# Nanobody design against a Pandoraea AlpA family protein

The nanobody covers a surface made of a helix end, the loop that follows it and one face of the C-terminal helix of its target, an AlpA family phage regulatory protein from Pandoraea. Every structure and every judgement about binding here comes from computation, with no experimental measurement behind it.

Target sequence: MSYSTSRGVRPPQLPTPTLCHAPGAGGASSDSCPPVIDPILLLPEVLTIVRIGRTTLYKMIKEGTFPAPLHLSSRIRGWRMSSVKAFLDSLESAA

Starting nanobody: EVQLVESGGGVVQPGGSLRLSCVASRISYRLNMVAWYRQTPGNQRDWLATIFSADVTNYADSVKGRFTVSRDNAKNTVYLQMNSLRPEDTALYYCRDNIRGYWGQGTLVTVSS

Folding the sequences together gives this model.
């Protein structure tokens, strides 16, 4: 059992290993954050983070509006967290 | 109110290179997510490449390794560097702001002779 910070919102980690923000789906605390790396997110995690449906996400990928997935296997697709962040930052007026 | 303008198209020999540019009509308008597409007669527009915030990029398999999308924020310009061009790359090339859906007018690239 790691830290139980149910109310905290944590931005992306910059320093060496620290407590990670839990993803929205499933929300459980036992999956700890690895050291400073660019982890792979799976579809349920991505859908939770971007808050859009599966069908819309795949339409956006085909249209070039969302980053294309990495092929982890013939059946499993994933995204680097940095790619999902770049999409979100593009929507925010980081502009 | 915002318009995108492509430039840099022209005629080039096979194996040649061109760099396309895409600018917004207003300097204050940021190009956070811009994609390049191309269209041949009688076909729908094909997605080629997208650049996101922090210069994260994606490419269609058909152009990966030959085309590079990049951004110059000081000039509010997005570029498409096209290398090793083939006759099959002949098309009208468009940039699009994929957040708001604005298209440019297109710039023609012809790869022949």
């Amino acid at each position: 059992m790691s830290y139980s910070t149910s109310r905290g919102v944590r931005p992306p980690q910059l320093p060496t290993p620290t407590l990670c923000h839990a993803p929205g789906a499933g929300g459980a605390s036992s999956d700890s954050c690895p050291p400073v790396i660019d982890p792979i997110l799976l579809l349920p995690e991505v859908l939770t983070i971007v808050r859009i449906g599966r069908t819309t996400l795949y339409k956006m990928i085909k249209e070039g509006t969302f980053p294309a997935p990495l092929h982890l296997s013939s059946r499993i697709r994933g995204w680097r967290m940095s790619s999902v962040k770049a999409f979100l930052d593009s929507l925010e007026s980081a502009a | 109110e915002v318009q995108l303008v492509e430039s840099g198209g022209g005629v080039v020999q096979p194996g040649g290179s061109l760099r396309l540019s895409c600018v917004a009509s207003r300097i204050s308008y940021r190009l956070n997510m811009v994609a390049w597409y191309r269209q041949t007669p009688g076909n729908q527009r094909d997605w080629l490449a997208t650049i996101f915030s922090a210069d994260v990029t994606n490419y269609a398999d058909s152009v990966k390794g030959r085309f590079t999308v990049s951004r110059d924020n000081a000039k509010n310009t997005v570029y498409l560097q096209m290398n090793s061009l083939r006759p099959e790359d002949t098309a009208l090339y468009y940039c699009r702001d994929n957040i708001r859906g604005y298209w440019g007018q297109g710039t023609l690239v012809t790869v022949s002779s």

Numbering is sequential along each chain and follows no antibody scheme. All mutations are in the nanobody. Each step is compared with the parent sequence, the best design up to that point, which changes only where stated.

## Step 1: Phe52Asp + Asn58Gln + Asn98Gly

This combination is expected to reduce affinity sharply. In the parent, CDR2's Phe52 lies against target Thr65, Phe66, Pro67, Ala86 and Phe87, while Asn58 (CDR2) and Asn98 (CDR3) hydrogen-bond to the backbone of target Ala68 and Gly64, respectively. The variant has no reliable binding pose. A charge on that largely nonpolar patch is a plausible cause, but the mutations cannot be separated.

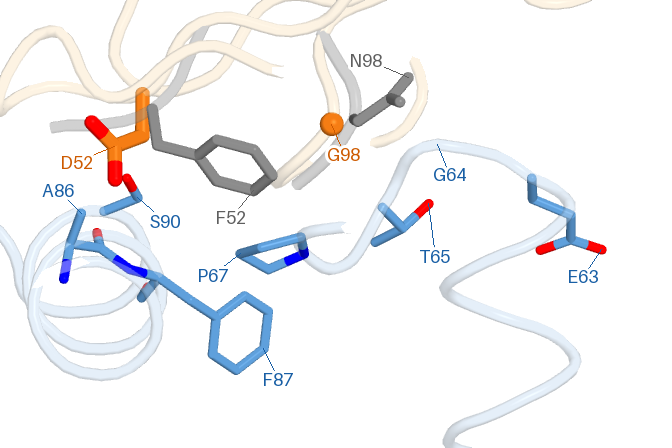
Phe52Asp and Asn98Gly are overlaid on the parent pose near target Gly64, Thr65, Pro67 and Phe87, with old side chains gray, new ones orange and target residues blue. Dashes in these pictures mark polar contacts in a single prediction; the text follows the consensus of the predictions, so the two can differ.

## Step 2: Phe52Tyr

Phe52Tyr is predicted to be helpful and enters the parent sequence. The ring still rests against target Thr65, Pro67, Ala86 and Phe87, loses contact with Phe66 and gains a hydrogen bond to the Thr65 backbone. Tyrosine probably suits a site where nonpolar side chains border exposed backbone.

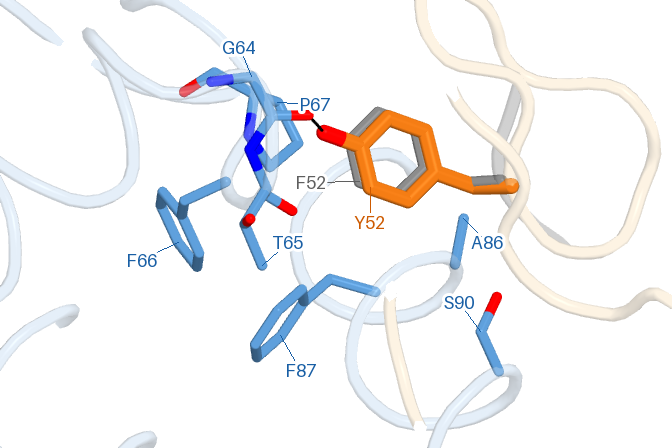
Phe52Tyr is shown among target Thr65, Phe66, Pro67, Ala86 and Phe87.

## Step 3: Ile99Met

Ile99Met, in CDR3, is predicted to be harmless but brings no gain, so the parent keeps isoleucine. Ile99 touches target Ser90 and Ala94, whereas methionine touches Leu91 and Ala94. One nonpolar side chain seems to serve as well as the other on this stretch of helix.

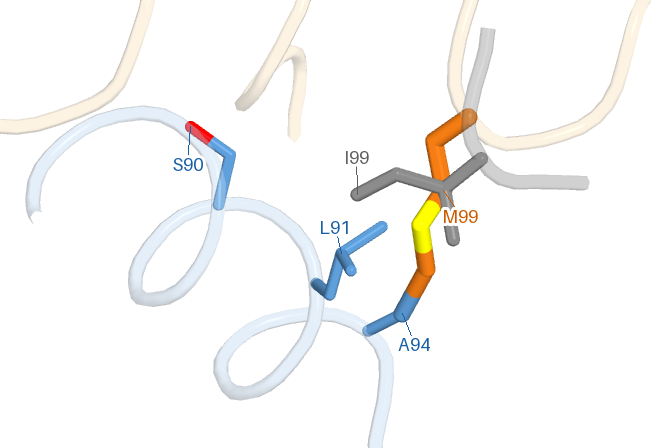
Ile99Met is shown beside target Ser90, Leu91 and Ala94.

## Step 4: Thr50Ser

Thr50Ser, in CDR2, is expected to reduce affinity. Both residues hydrogen-bond to the backbone of target Gly64, so the contacts do not explain the drop. Threonine's methyl group may hold the hydroxyl in position or support neighbouring side chains.

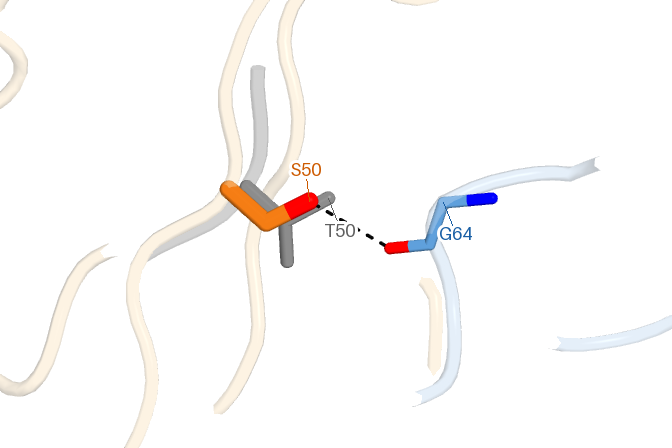
Thr50Ser is shown next to target Gly64.

## Step 5: Tyr52Trp

The prediction for Tyr52Trp is that it is harmful. Tryptophan keeps tyrosine's contacts, including the hydrogen bond to the backbone of target Thr65, and also reaches target Gly64 and Phe66. Broader contact brings no benefit here, perhaps because the larger ring fits the site less comfortably.

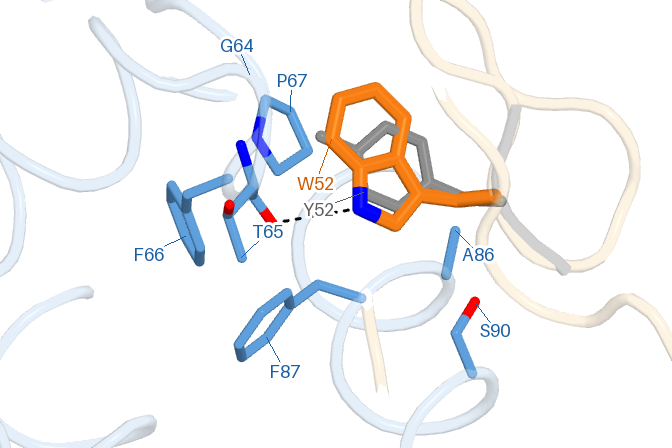
Tyr52Trp is shown with target Gly64 through Pro67, Ala86 and Phe87.

## Step 6: Ile99Thr

Ile99Thr is expected to leave affinity about unchanged and is not kept. Isoleucine's contacts with target Ser90 and Ala94 give way to a hydrogen bond to the Ser90 backbone and a contact with Leu91. Meanwhile, nanobody Asn32 loses its backbone hydrogen bond to target Ser90, so gains and losses may cancel.

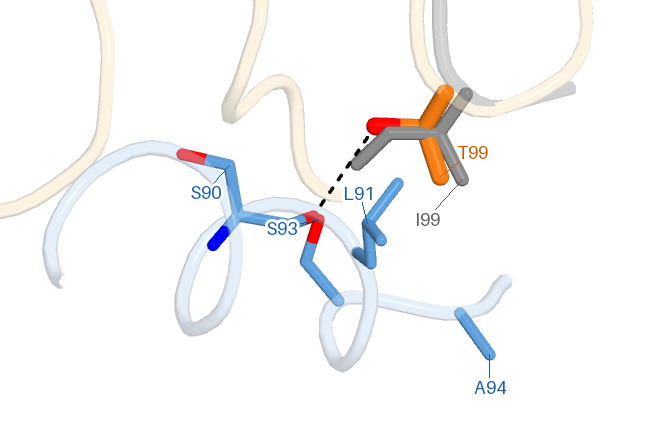
Ile99Thr is shown near target Ser90, Leu91, Ser93 and Ala94.

## Step 7: Ser53Asp + Val56Leu + Arg100Gly

Together these mutations are predicted to be very harmful. In the parent, CDR2's Ser53 touches target Ala86, Asp89 and Ser90, with a backbone hydrogen bond to Ser90. Val56 (CDR2) touches target Ala86, and Arg100 (CDR3) hydrogen-bonds to the backbone of target Ala95. The variant cannot be placed with confidence. Repulsion between the new aspartate and target Asp89 is possible, though not tested alone.

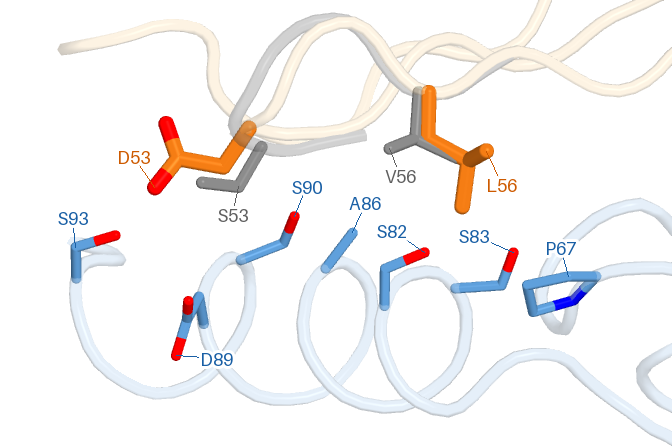
Ser53Asp and Val56Leu are overlaid on the parent pose near target Ser83, Ala86, Asp89 and Ser90.

## Step 8: Asn98Ile

A large reduction in affinity is expected from Asn98Ile. In this parent, Asn98 hydrogen-bonds to target Thr65, and with isoleucine no dependable complex emerges. An isoleucine side chain cannot hydrogen-bond, which suggests that the target loop needs a polar partner here.

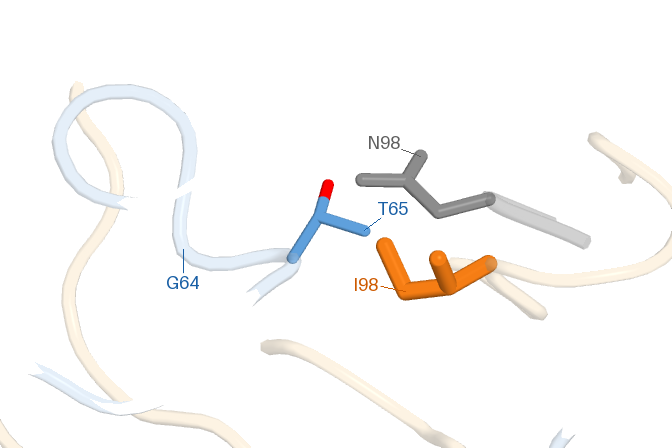
Asn98Ile is shown beside target Gly64 and Thr65.

## Step 9: Tyr52Asn

Tyr52Asn is predicted to be severely harmful, leaving the binding pose uncertain. Asparagine can form hydrogen bonds, but it has no ring to cover target Thr65, Pro67, Ala86 and Phe87 as tyrosine does. That coverage is probably the main job of this position.

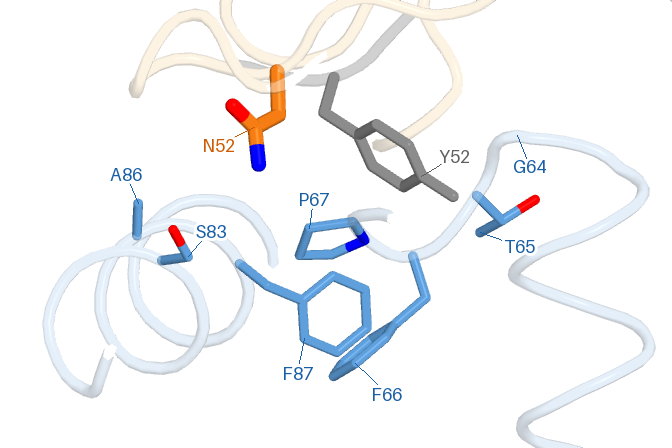
Tyr52Asn is shown facing target Thr65, Pro67, Ala86 and Phe87.

## Step 10: Thr50Gln

Thr50Gln is expected to reduce affinity greatly. Threonine hydrogen-bonds to the backbone of target Gly64, while the glutamine variant has no trustworthy pose. The longer side chain may not fit so close to the loop. Taken with the serine result, this suggests that both reach and shape matter.

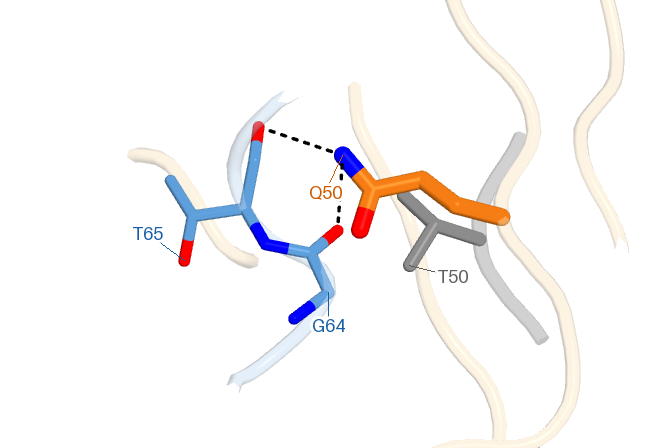
Thr50Gln is shown next to target Gly64 and Thr65.

## Step 11: Thr50Tyr + Ile99Trp + Arg100Tyr

This set of aromatic mutations is predicted to be very harmful. It replaces the residues that hydrogen-bond to target Gly64 (Thr50), touch target Ser90 and Ala94 (Ile99) and hydrogen-bond to target Ala95 (Arg100). No convincing pose results. Crowding is plausible, especially given the sensitivity of position 50, but no single mutation can be blamed.

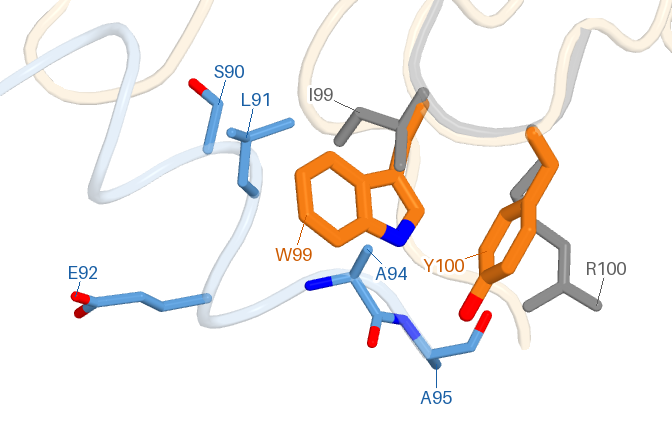
Ile99Trp and Arg100Tyr are overlaid on the parent pose near target Ser90, Leu91, Ala94 and Ala95.

## Step 12: Asn58Ser

Asn58Ser is expected to enhance affinity and joins Tyr52 in the parent sequence. In the preceding parent, Asn58 only touches target Pro67. Serine keeps that contact and hydrogen-bonds to the backbone of target Ala68, as asparagine did in the starting design.

Nanobody Tyr52 now touches target Phe66 and shifts its hydrogen bond from the Thr65 backbone to that of Phe66. Nanobody Asn98 regains its bond to the backbone of target Gly64. The shorter side chain may let the nanobody settle better along the whole loop.

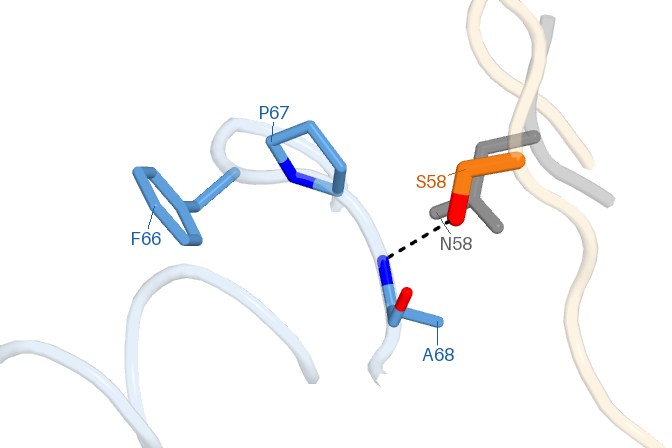
Asn58Ser is shown beside target Phe66, Pro67 and Ala68.

## Step 13: Asn98Ser

Asn98Ser is expected to reduce affinity substantially. Asparagine hydrogen-bonds to the backbone of target Gly64 and lies against Thr65, whereas serine only grazes Thr65. Nanobody Met33 gains contact with target Thr65, but Tyr52 loses it, and Ser58 loses target Pro67. Polarity alone appears insufficient at position 98, where asparagine's reach probably matters too.

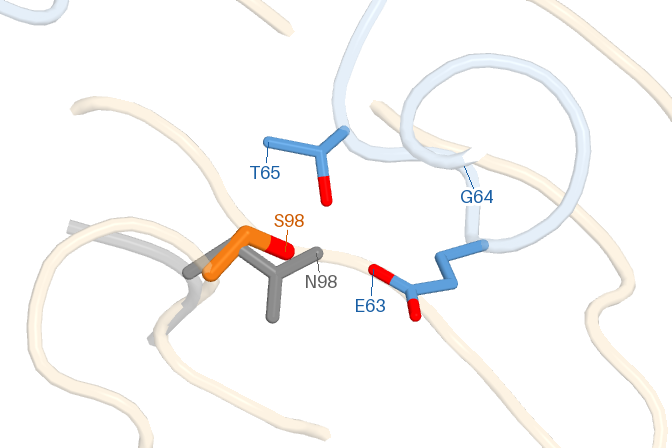
Asn98Ser is shown near target Glu63, Gly64 and Thr65.

## Step 14: Met33Thr

In CDR1, Met33Thr is predicted to be highly harmful. Methionine rests against target Phe87 and Ser90, and the threonine variant cannot be positioned reliably. A short, branched, polar side chain likely cannot replace methionine's long, flexible reach toward the aromatic ring.

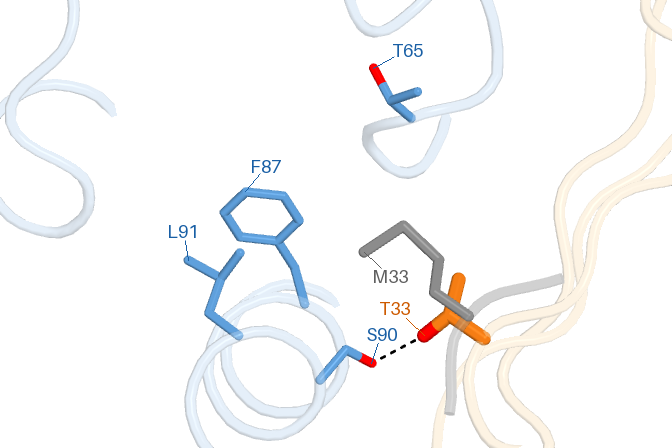
Met33Thr is shown with target Thr65, Phe87, Ser90 and Leu91.

## Step 15: Val56Thr

A steep reduction in affinity is expected for Val56Thr. Both side chains touch target Ser83 and Ala86. Elsewhere, nanobody Met33 gains contact with target Thr65 and Asn98 loses it. These small shifts do not explain so large an effect, though burying a hydroxyl in place of a methyl group, with no new hydrogen bond, could be costly.

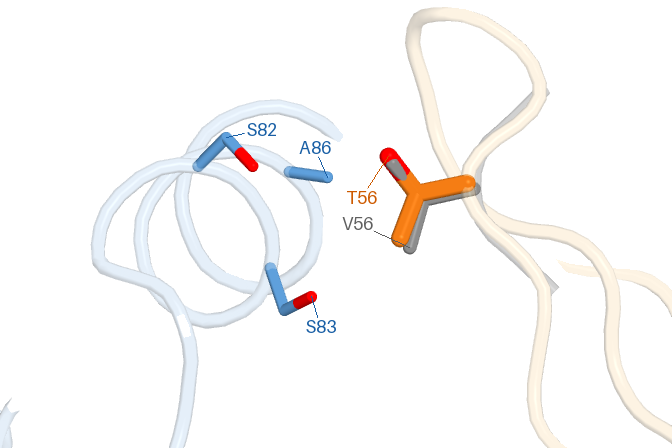
Val56Thr is shown against target Ser82, Ser83 and Ala86.

## Step 16: Ser58Pro + Asn98Ser + Ile99Val

These mutations are predicted to be very harmful as a group, and the pose becomes unreliable. In the parent, Ser58 and Asn98 hydrogen-bond to the backbone of target Ala68 and Gly64, and Ile99 touches target Ser90 and Leu91. Asn98Ser alone gave a large predicted loss and may be sufficient, so little is learned about the other two.

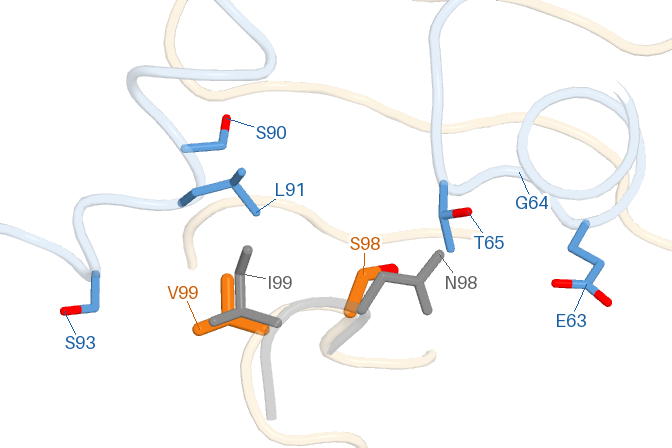
Asn98Ser and Ile99Val are overlaid on the parent pose near target Gly64, Thr65, Ser90 and Leu91.

## Step 17: Tyr29Ser + Arg30Ser + Val34Ile

This CDR1 combination is expected to enhance affinity, and all three mutations enter the parent sequence. None of the original residues contacts the target consistently, and among the replacements only Ser29 brushes it, at Ser93.

Nanobody Asn32 trades its backbone hydrogen bond to target Ser90 for a hydrogen bond to Ser93. Met33 gains contact with target Thr65, while Tyr52 loses it and Ser53 lies less closely against target Ser90. The benefit may be indirect, through the shape of CDR1, and cannot be assigned to one mutation.

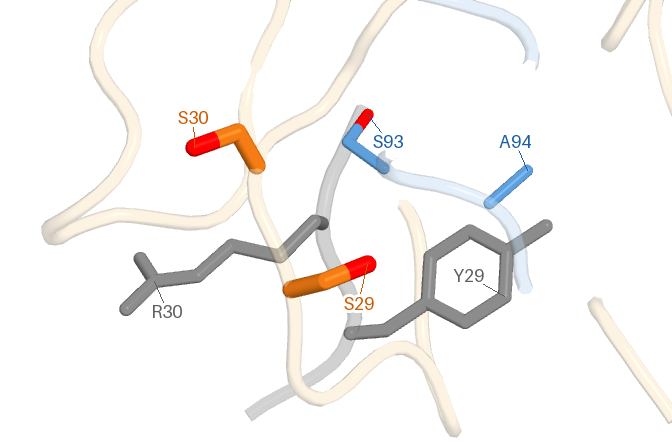
Tyr29Ser and Arg30Ser are shown near target Ser93 and Ala94.

## Step 18: Arg100Val

Arg100Val is predicted to be harmful. Arginine makes only glancing contact with target Ala94, and valine makes no consistent contact. Nanobody Asn32 and Ser53 even regain their interactions with target Ser90, so the contacts leave the result unexplained. An effect on charge or CDR3 shape is possible.

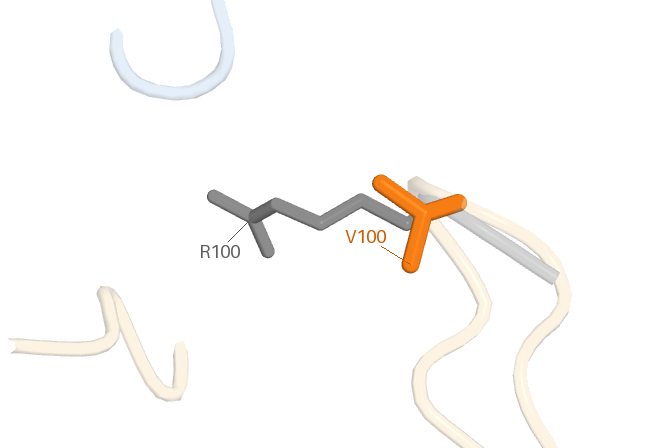
Arg100Val is shown with the parent overlaid on the variant's pose and no target residue close enough to draw.

## Step 19: Asn32Pro + Ser53Pro + Ser58Asn

This combination is expected to reduce affinity sharply. Pro32 touches target Ser90, Ser93 and Ala94, Pro53 touches Ala86, Asp89 and Ser90, and Asn58 touches Pro67 and Ala68. However, the hydrogen bonds from these positions to target Ser93, Ser90 and Ala68 all disappear, and nanobody Tyr52 shifts its bond back to target Thr65. Proline lacks a backbone NH and stiffens loops, which may contribute, but the combination also reverses the helpful Asn58Ser.

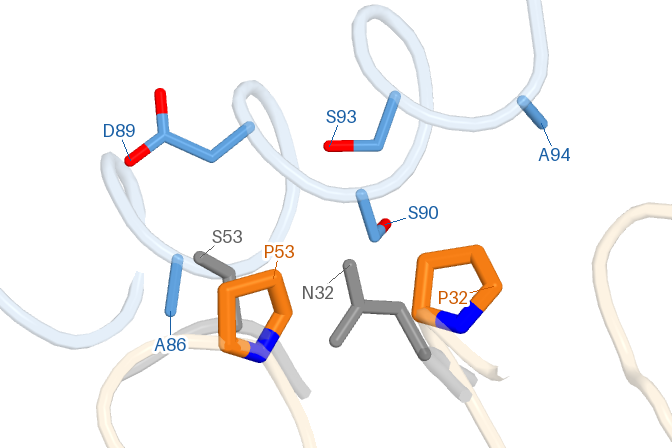
Asn32Pro and Ser53Pro are shown along target Ala86, Asp89, Ser90, Ser93 and Ala94.

## The resulting design

The best design is the one from step 17, carrying Tyr29Ser + Arg30Ser + Val34Ile + Phe52Tyr + Asn58Ser. It is expected to enhance affinity greatly over the starting nanobody, and its interface is predicted with confidence.

Final sequence: EVQLVESGGGVVQPGGSLRLSCVASRISSSLNMIAWYRQTPGNQRDWLATIYSADVTSYADSVKGRFTVSRDNAKNTVYLQMNSLRPEDTALYYCRDNIRGYWGQGTLVTVSS

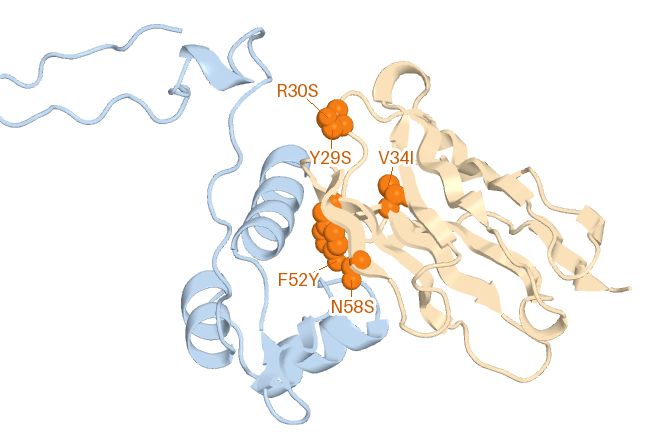
The final complex is shown with the target pale blue, the nanobody pale orange and side chains that differ from the start as orange spheres.

## What this target wants from a binder

The predictions favor an aromatic ring at nanobody position 52, over target Phe66, Pro67, Ala86 and Phe87. Tyrosine does best, probably because it also bonds to the loop backbone without tryptophan's bulk. Beside it, they favor nonpolar Met33 against target Phe87 and Val56 against target Ser83 and Ala86.

Along the target loop, they favor polar side chains of the right length: Thr50 and Asn98 for the Gly64 backbone, and Ser58 for the Ala68 backbone. Framework Tyr37 and Trp47 meet target Glu63 and Gly64 but are untested. On the helix, nanobody Asn32 and Ser53 hydrogen-bond to target Ser93 and Ser90. Position 99 accepts isoleucine, methionine or threonine, while position 100 prefers arginine to valine. Ser29, Ser30 and Ile34 are favored as a set.

The predictions argue against removing or enlarging the ring at 52, putting threonine at 33 or 56, and replacing Thr50 or Asn98, even with serine. They also discourage trading hydrogen bonds for extra surface contact, since a variant that touches more of this target does not necessarily fare better.